# Mutations at the interface of a minibinder and a PE domain-containing protein

The target was a PE domain-containing protein from Nonomuraea phyllanthi, possibly a single domain of it. Its site was a mostly helical surface, lined with leucines, valines and alanines among aromatic and charged residues.

Target sequence: MPEQPDELAFAEQELLGIAREVAKLGGGLDTVGTDHHTATAATWAAVTDDEYGRAFRRVHEPRLEALNQLLTLLARQVNERVDEVGVQARGTYRRAEDDSTIRTAEA

Starting 86-residue minibinder: DKKIKKLIKIVGRSILGHYLEIALGLPQLFKKADKKRRKKIIANMKKRKKIMKRNAKFLSEDEDDDELYQKILKEFNKILKFMEKN

In silico complex, binder last:
Amino acid sequence: MPEQPDELAFAEQELLGIAREVAKLGGGLDTVGTDHHTATAATWAAVTDDEYGRAFRRVHEPRLEALNQLLTLLARQVNERVDEVGVQARGTYRRAEDDSTIRTAEA
Amino acid sequence: DKKIKKLIKIVGRSILGHYLEIALGLPQLFKKADKKRRKKIIANMKKRKKIMKRNAKFLSEDEDDDELYQKILKEFNKILKFMEKN
């Protein structure tokens, strides 16, 4: 017999679903960040020390390092959100207010 | 939660764009490179492709981002295949 959860059971189910999604994102971000860092180091090993190679590195190195830092910070924010939701019965959405500080103009 | 997902989307789009720009610049490095260095360039592109695929799997949420990913991956693969053929 299917029953619609009351407001408490619905809220708990919703919080558990959010926690799973955020934890999944955190794990994925950790993997992407690690792979990005490794690939960036390997890029510089492949770049020659000639006029073109130095120009190539000059253009791309700051961008790749900024991405590395953003991935690290974002993974930490997601993991903190997972801890926050997992502790509280009702989630809070205030941690998301910091998302407006990302500088996309550099891309 | 919604704002965290927005940040993830922005970072994911940045990865796609910057990785394509790298791939567009690598042919000139590849042309000047010896055989050993050419292998390193191909390996790096394969790693970047793997990162883009993982990014799309975990970080993209809507059809517009999926369409952008597919277009970028298509161009990326054309460059990679050119390098593998020499």
């Amino acid at each position: 017999m299917p029953e619609q959860p009351d407001e408490l059971a619905f809220a708990e189910q919703e919080l558990l679903g959010i926690a799973r999604e955020v934890a999944k994102l955190g794990g994925g971000l950790d993997t992407v960040g690690t792979d990005h860092h490794t690939a960036t180091a390997a890029t510089w090993a492949a770049v020659t020390d000639d006029e073109y190679g130095r120009a190539f590195r000059r253009v791309h190195e700051p961008r790749l390092e900024a991405l590395n830092q953003l991935l690290t910070l974002l993974a930490r924010q997601v993991n903190e959100r997972v801890d926050e939701v997992g502790v509280q019965a009702r989630g809070t959405y205030r941690r998301a207010e910091d998302d407006s500080t990302i500088r996309t103009a550099e891309a | 939660d919604k704002k965290i997902k927005k940040l993830i989307k922005i970072v994911g789009r940045s990865i796609l764009g910057h990785y394509l720009e790298i791939a567009l610049g690598l042919p000139q490095l590849f042309k000047k490179a010896d055989k050993k260095r050419r292998k390193k360039i191909i390996a790096n592109m394969k790693k970047r492709k793997k990162i883009m695929k993982r990014n799309a799997k975990f970080l993209s949420e809507d059809e517009d981002d999926d369409e952008l990913y597919q277009k970028i991956l298509k161009e990326f693969n054309k460059i990679l295949k050119f390098m593998e053929k020499n």

The binder met this site with its first two helices. All structures and binding effects were computed, not measured. Each trial mutated the best design so far, called the incumbent, and was compared with it.

## Trial 1

With isoleucine 22 to threonine and arginine 48 to tyrosine, the predicted interface was far worse. Binder Ile22 had packed on target Phe56, His60 and Leu64, while binder Arg48 had hydrogen-bonded to target Thr43 and the Ala39 backbone. No reliable pose emerged, and neither mutation could be singled out.

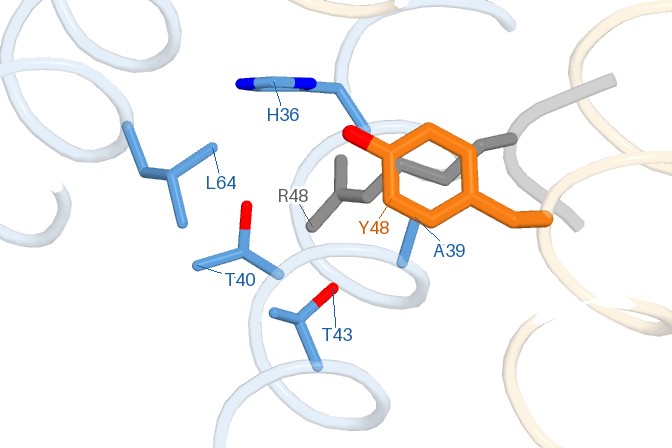
Arginine 48 to tyrosine near target Ala39, Thr40 and Thr43, with the old side chain gray, the new one orange and target residues blue. Throughout, dashed lines are the polar contacts of just the one model drawn; the text follows the consensus of the predictions, so the two can differ.

## Trial 2

Predicted binding fell sharply with lysine 6 to phenylalanine and isoleucine 22 to threonine. Binder Lys6 had made no steady contact, and the new complex was too uncertain to interpret. Both trials so far shared Thr22, but neither tested it alone.

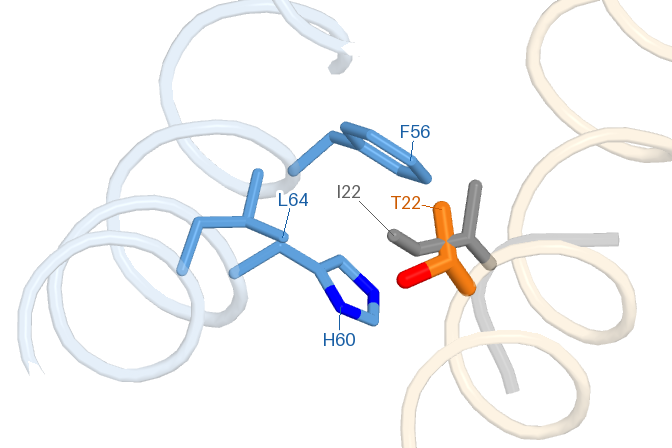
Isoleucine 22 to threonine near target Phe56, His60 and Leu64.

## Trial 3

The variant carrying histidine 18 to alanine and lysine 32 to isoleucine was a better predicted binder and became the incumbent. In helix 1, Ala18 kept contact with target Arg63 but gave up Leu67. Binder Ile32 packed on target Tyr52, which the lysine had only grazed. A nonpolar side chain plausibly suited that ring, although either mutation could have supplied the gain.

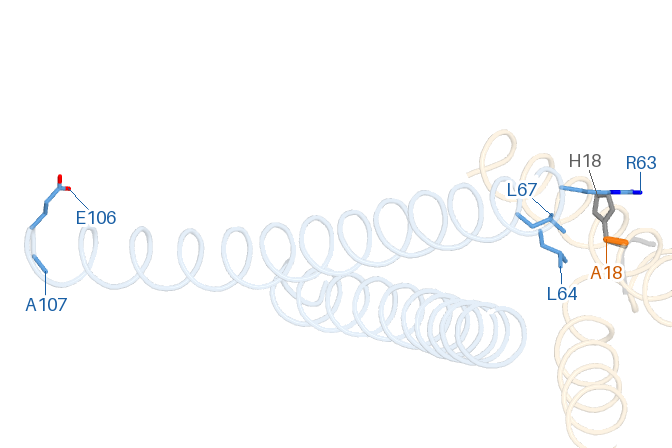
Histidine 18 to alanine near target Arg63, Leu64 and Leu67.

## Trial 4

Modelling isoleucine 15 to lysine with arginine 54 to asparagine suggested much poorer binding. Binder Ile15 had rested on target Leu67 and Leu71, and binder Arg54 on target Thr31 and Val32. No dependable pose remained. Placing a charge among leucines was probably costly, though shortening residue 54 may also have mattered.

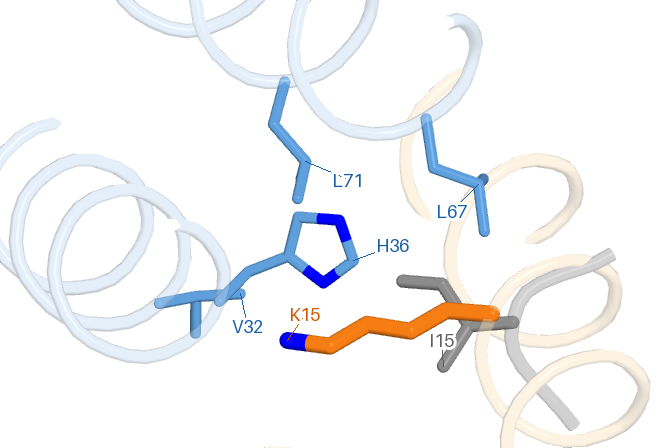
Isoleucine 15 to lysine near target His36, Leu67 and Leu71.

## Trial 5

Isoleucine 15 to leucine with isoleucine 22 to threonine gave a likely tighter binder, and both were carried forward. Binder Leu15 retained target Leu67 and Leu71 and added His36, perhaps because it branches farther from the backbone. Binder Thr22 packed only on target Phe56. Threonine was thus tolerated in this context, without evidence that it helped by itself.

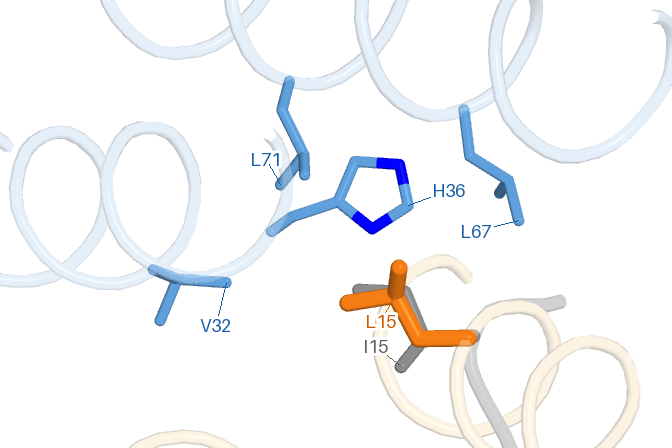
Isoleucine 15 to leucine near target His36, Leu67 and Leu71.

## Trial 6

For phenylalanine 58 to valine, the computed interface was far worse than the incumbent's. The ring, on binder helix 2, had covered target Leu25, Gly28, Leu29 and Val32, whereas valine reached only Gly28 and Leu29. Glycine leaves a hollow on a helix surface, and a large flat side chain probably filled this one better.

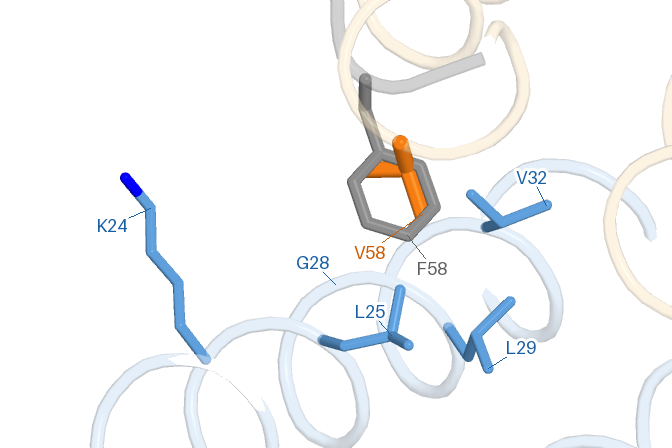
Phenylalanine 58 to valine near target Leu25, Gly28, Leu29 and Val32.

## Trial 7

With isoleucine 8 to methionine and threonine 22 to glutamate, predicted binding went down. Binder Met8 kept target Leu25 but exchanged Leu29 for Leu74. Binder Glu22 merely brushed target Phe56 and its neighbours. A carboxylate may have suited this largely nonpolar patch poorly, but its effect was not separated from the methionine's.

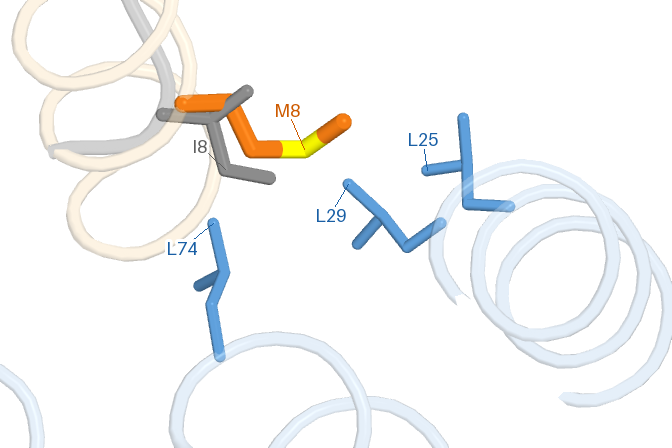
Isoleucine 8 to methionine near target Leu25, Leu29 and Leu74, with the old binder laid onto the new pose.

## Trial 8

The variant with aspartate 1 to isoleucine and lysine 40 to aspartate was a worse predicted binder. Binder Ile1 found no steady partner, and binder Asp40 packed on target Ala46 as lysine had. Farther away, binder Leu15 lost target His36 and Leu71. The contacts at the mutated positions offered no clear explanation.

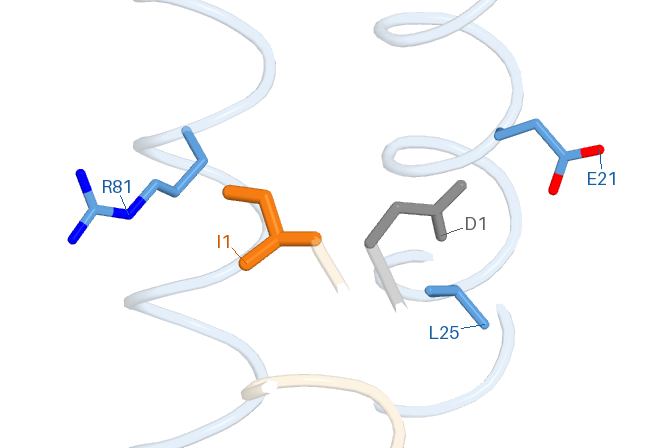
Aspartate 1 to isoleucine near target Glu21, Leu25 and Arg81.

## Trial 9

Calculations on alanine 18 to glycine with arginine 37 to lysine suggested far poorer binding. Binder Ala18 had touched target Arg63, and binder Arg37 had hydrogen-bonded to the backbone of target Ala45 and Ala46. The variant could not be placed reliably. Glycine tends to destabilize helices and lysine offers fewer hydrogen bonds than arginine, so either could have contributed.

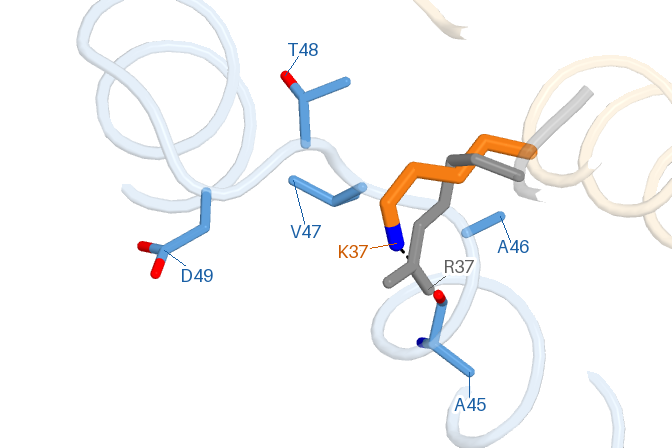
Arginine 37 to lysine near target Ala45, Ala46 and Asp49.

## Trial 10

Leucine 29 to methionine with arginine 48 to serine was expected to bind much more loosely. Binder Leu29 had sat against target Val47, Tyr52 and Phe56, and binder Arg48 had hydrogen-bonded to target Thr40 and Thr43. As in the earlier replacement of Arg48, no credible pose resulted. This hinted that its long polar side chain mattered, although a second mutation was present both times.

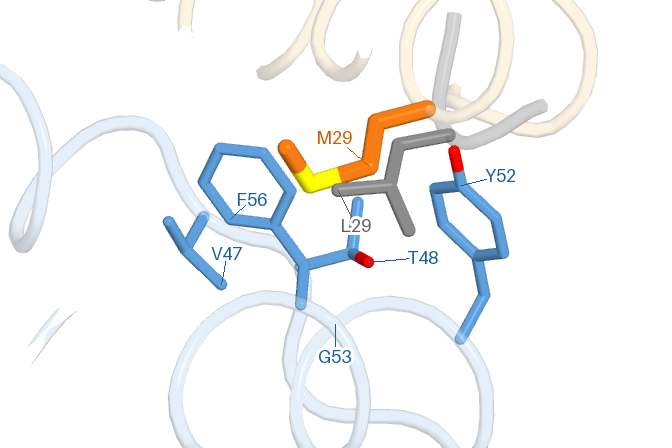
Leucine 29 to methionine near target Val47, Tyr52 and Phe56.

## Trial 11

Aspartate 1 to proline gave a better predicted interface and entered the incumbent. The binder's terminal aspartate had barely reached target Leu25, whereas proline packed on target Glu21. Binder Asn55 also gained a hydrogen bond to target Asp35, and binder Leu59 met target Val32. Proline may have steadied the start of helix 1 while removing a negative charge near a glutamate.

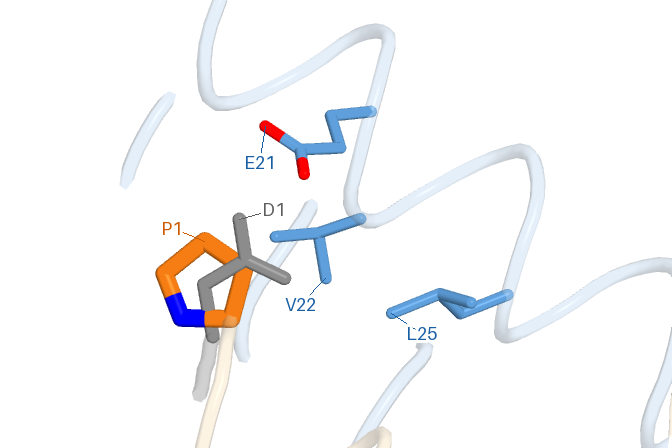
Aspartate 1 to proline near target Glu21, Val22 and Leu25.

## Trial 12

Predicted binding declined with leucine 7 to glutamate and glutamate 21 to asparagine. Binder Glu7 still touched target Leu74, but now set a charge against it. Binder Asn21, shorter and neutral, lost the salt bridge to target Arg63. Either change could have accounted for the decline.

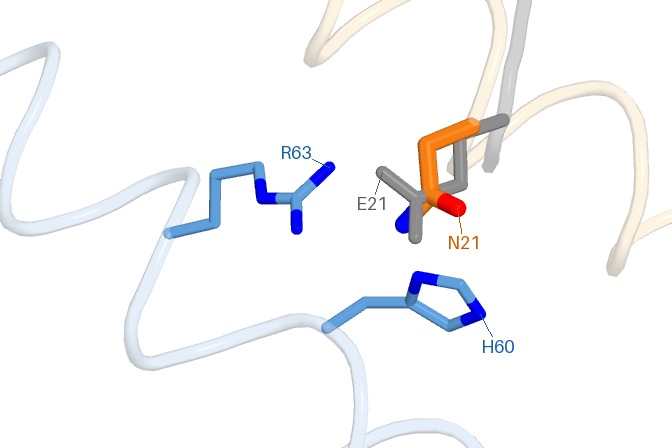
Glutamate 21 to asparagine near target His60 and Arg63.

## Trial 13

The phenylalanine 58 to asparagine variant was a far worse predicted binder. Without the ring that had spanned target Leu25, Gly28, Leu29 and Val32, no trustworthy pose was found. Together with the valine result, this suggested that the patch needed both bulk and nonpolar surface.

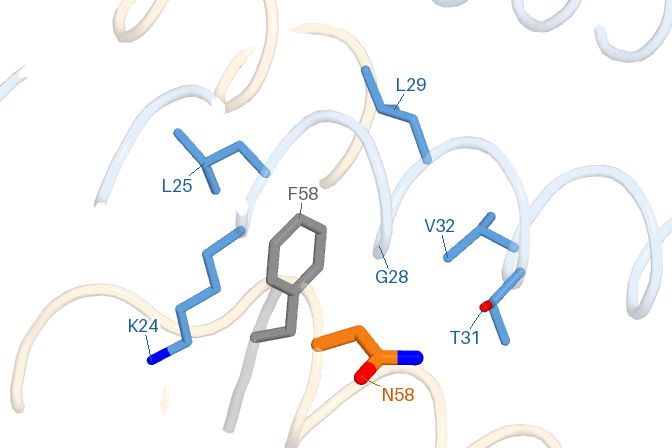
Phenylalanine 58 to asparagine near target Leu25, Gly28, Leu29 and Val32.

## Trial 14

Modelling leucine 29 to phenylalanine suggested essentially unchanged binding, and leucine was retained. The ring kept target Val47, Tyr52 and Phe56 and added Thr48 and Gly53. However, binder Leu26 lost target Phe56 and binder Ile32 lost target Tyr52. The extra bulk apparently redistributed packing without improving it.

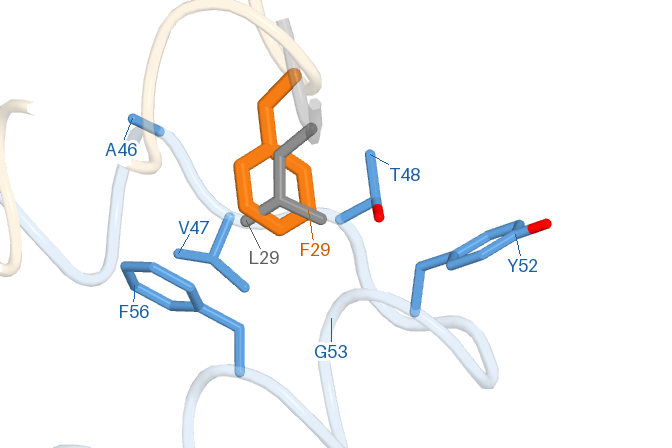
Leucine 29 to phenylalanine near target Val47, Thr48, Tyr52, Gly53 and Phe56.

## Trial 15

Asparagine 44 to valine gave a likely tighter binder, which became the incumbent. In helix 2, the asparagine had hydrogen-bonded to target Thr43 and the Ala39 backbone. Valine instead packed on target Ala42, Thr43 and Ala46, and binder Arg48 also lost its bond to Thr43. On this methyl-rich surface, nonpolar packing seemingly outweighed the lost hydrogen bonds.

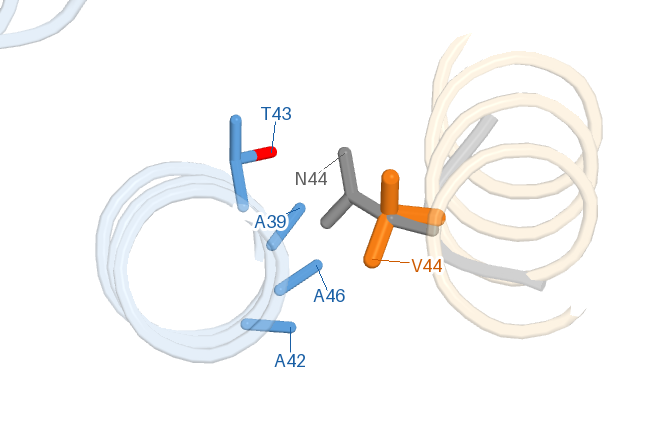
Asparagine 44 to valine near target Ala39, Ala42, Thr43 and Ala46.

## Trial 16

With proline 1 to aspartate and aspartate 66 to glutamate, the predicted interface was worse. Binder Pro1 had by now only skimmed the target, and Asp1 formed a salt bridge with target Arg81. Binder Ile4, however, left target Val22, Leu25 and Val78 for Arg81. Residue 66, in helix 3, made no steady contact in either form. The salt bridge probably did not repay the lost packing, consistent with the earlier preference for proline.

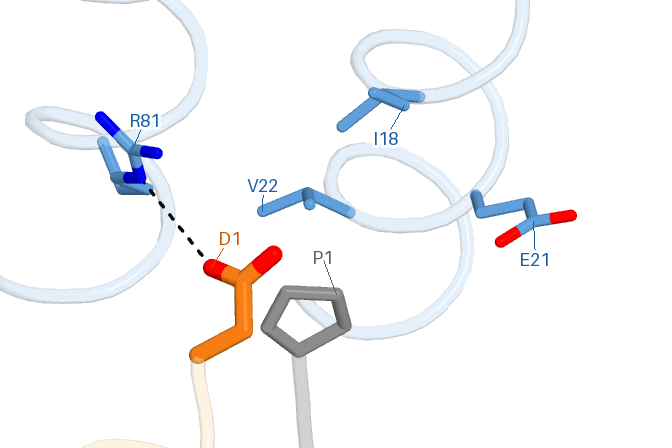
Proline 1 to aspartate near target Glu21, Val22 and Arg81.

## Trial 17

Predicted binding stayed about the same with lysine 40 to methionine and isoleucine 51 to asparagine, and neither was kept. Binder Met40 added target Ala45 to its Ala46 contact, while binder Asn51 packed on target Asp35 as isoleucine had. Binder Arg37 lost its hydrogen bond to the Ala46 backbone. Both positions may have been permissive, or their effects may have cancelled.

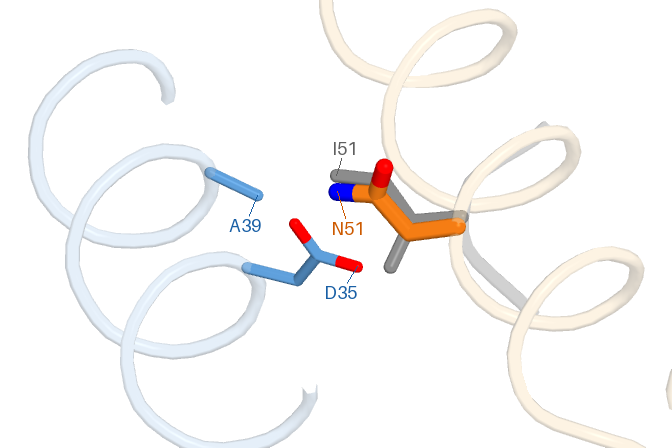
Isoleucine 51 to asparagine near target Asp35 and Ala39.

## Final design and the target's preferences

The best design came from trial 15 and differed from the start at Pro1, Leu15, Ala18, Thr22, Ile32 and Val44. Its predicted binding was far better than the starting design's, and its interface was modelled with confidence.

Final sequence: PKKIKKLIKIVGRSLLGAYLETALGLPQLFKIADKKRRKKIIAVMKKRKKIMKRNAKFLSEDEDDDELYQKILKEFNKILKFMEKN

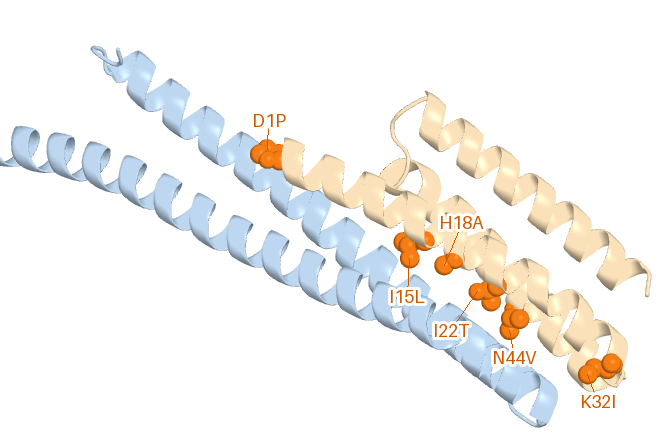
The final complex, with the target pale blue, the binder pale orange and side chains that differ from the start as orange spheres.

The predictions favored a largely nonpolar face on binder helix 1. Ile4, Leu7, Ile8, Val11 and Leu15 lay along the target's leucine-rich surface, while Thr22, Leu26, Leu29 and Ile32 covered the patch around target Tyr52 and Phe56. Single mutations gave the clearest preferences: a large aromatic at binder position 58 over target Gly28, a small nonpolar side chain at 44 against target Ala42 and Ala46, and proline over aspartate at 1. Position 29 accepted leucine or phenylalanine.

Paired mutations gave more tentative support for leucine at 15 and alanine at 18. They also favored keeping three charged binder residues: Glu21 opposite target Arg63, Arg37 beside target Ala46 and Asp49, and Arg48 at target Thr40. The predictions argued most clearly against shrinking binder residue 58, and less certainly against glycine at 18 or charges at the nonpolar contacts made by 7, 15 and 22.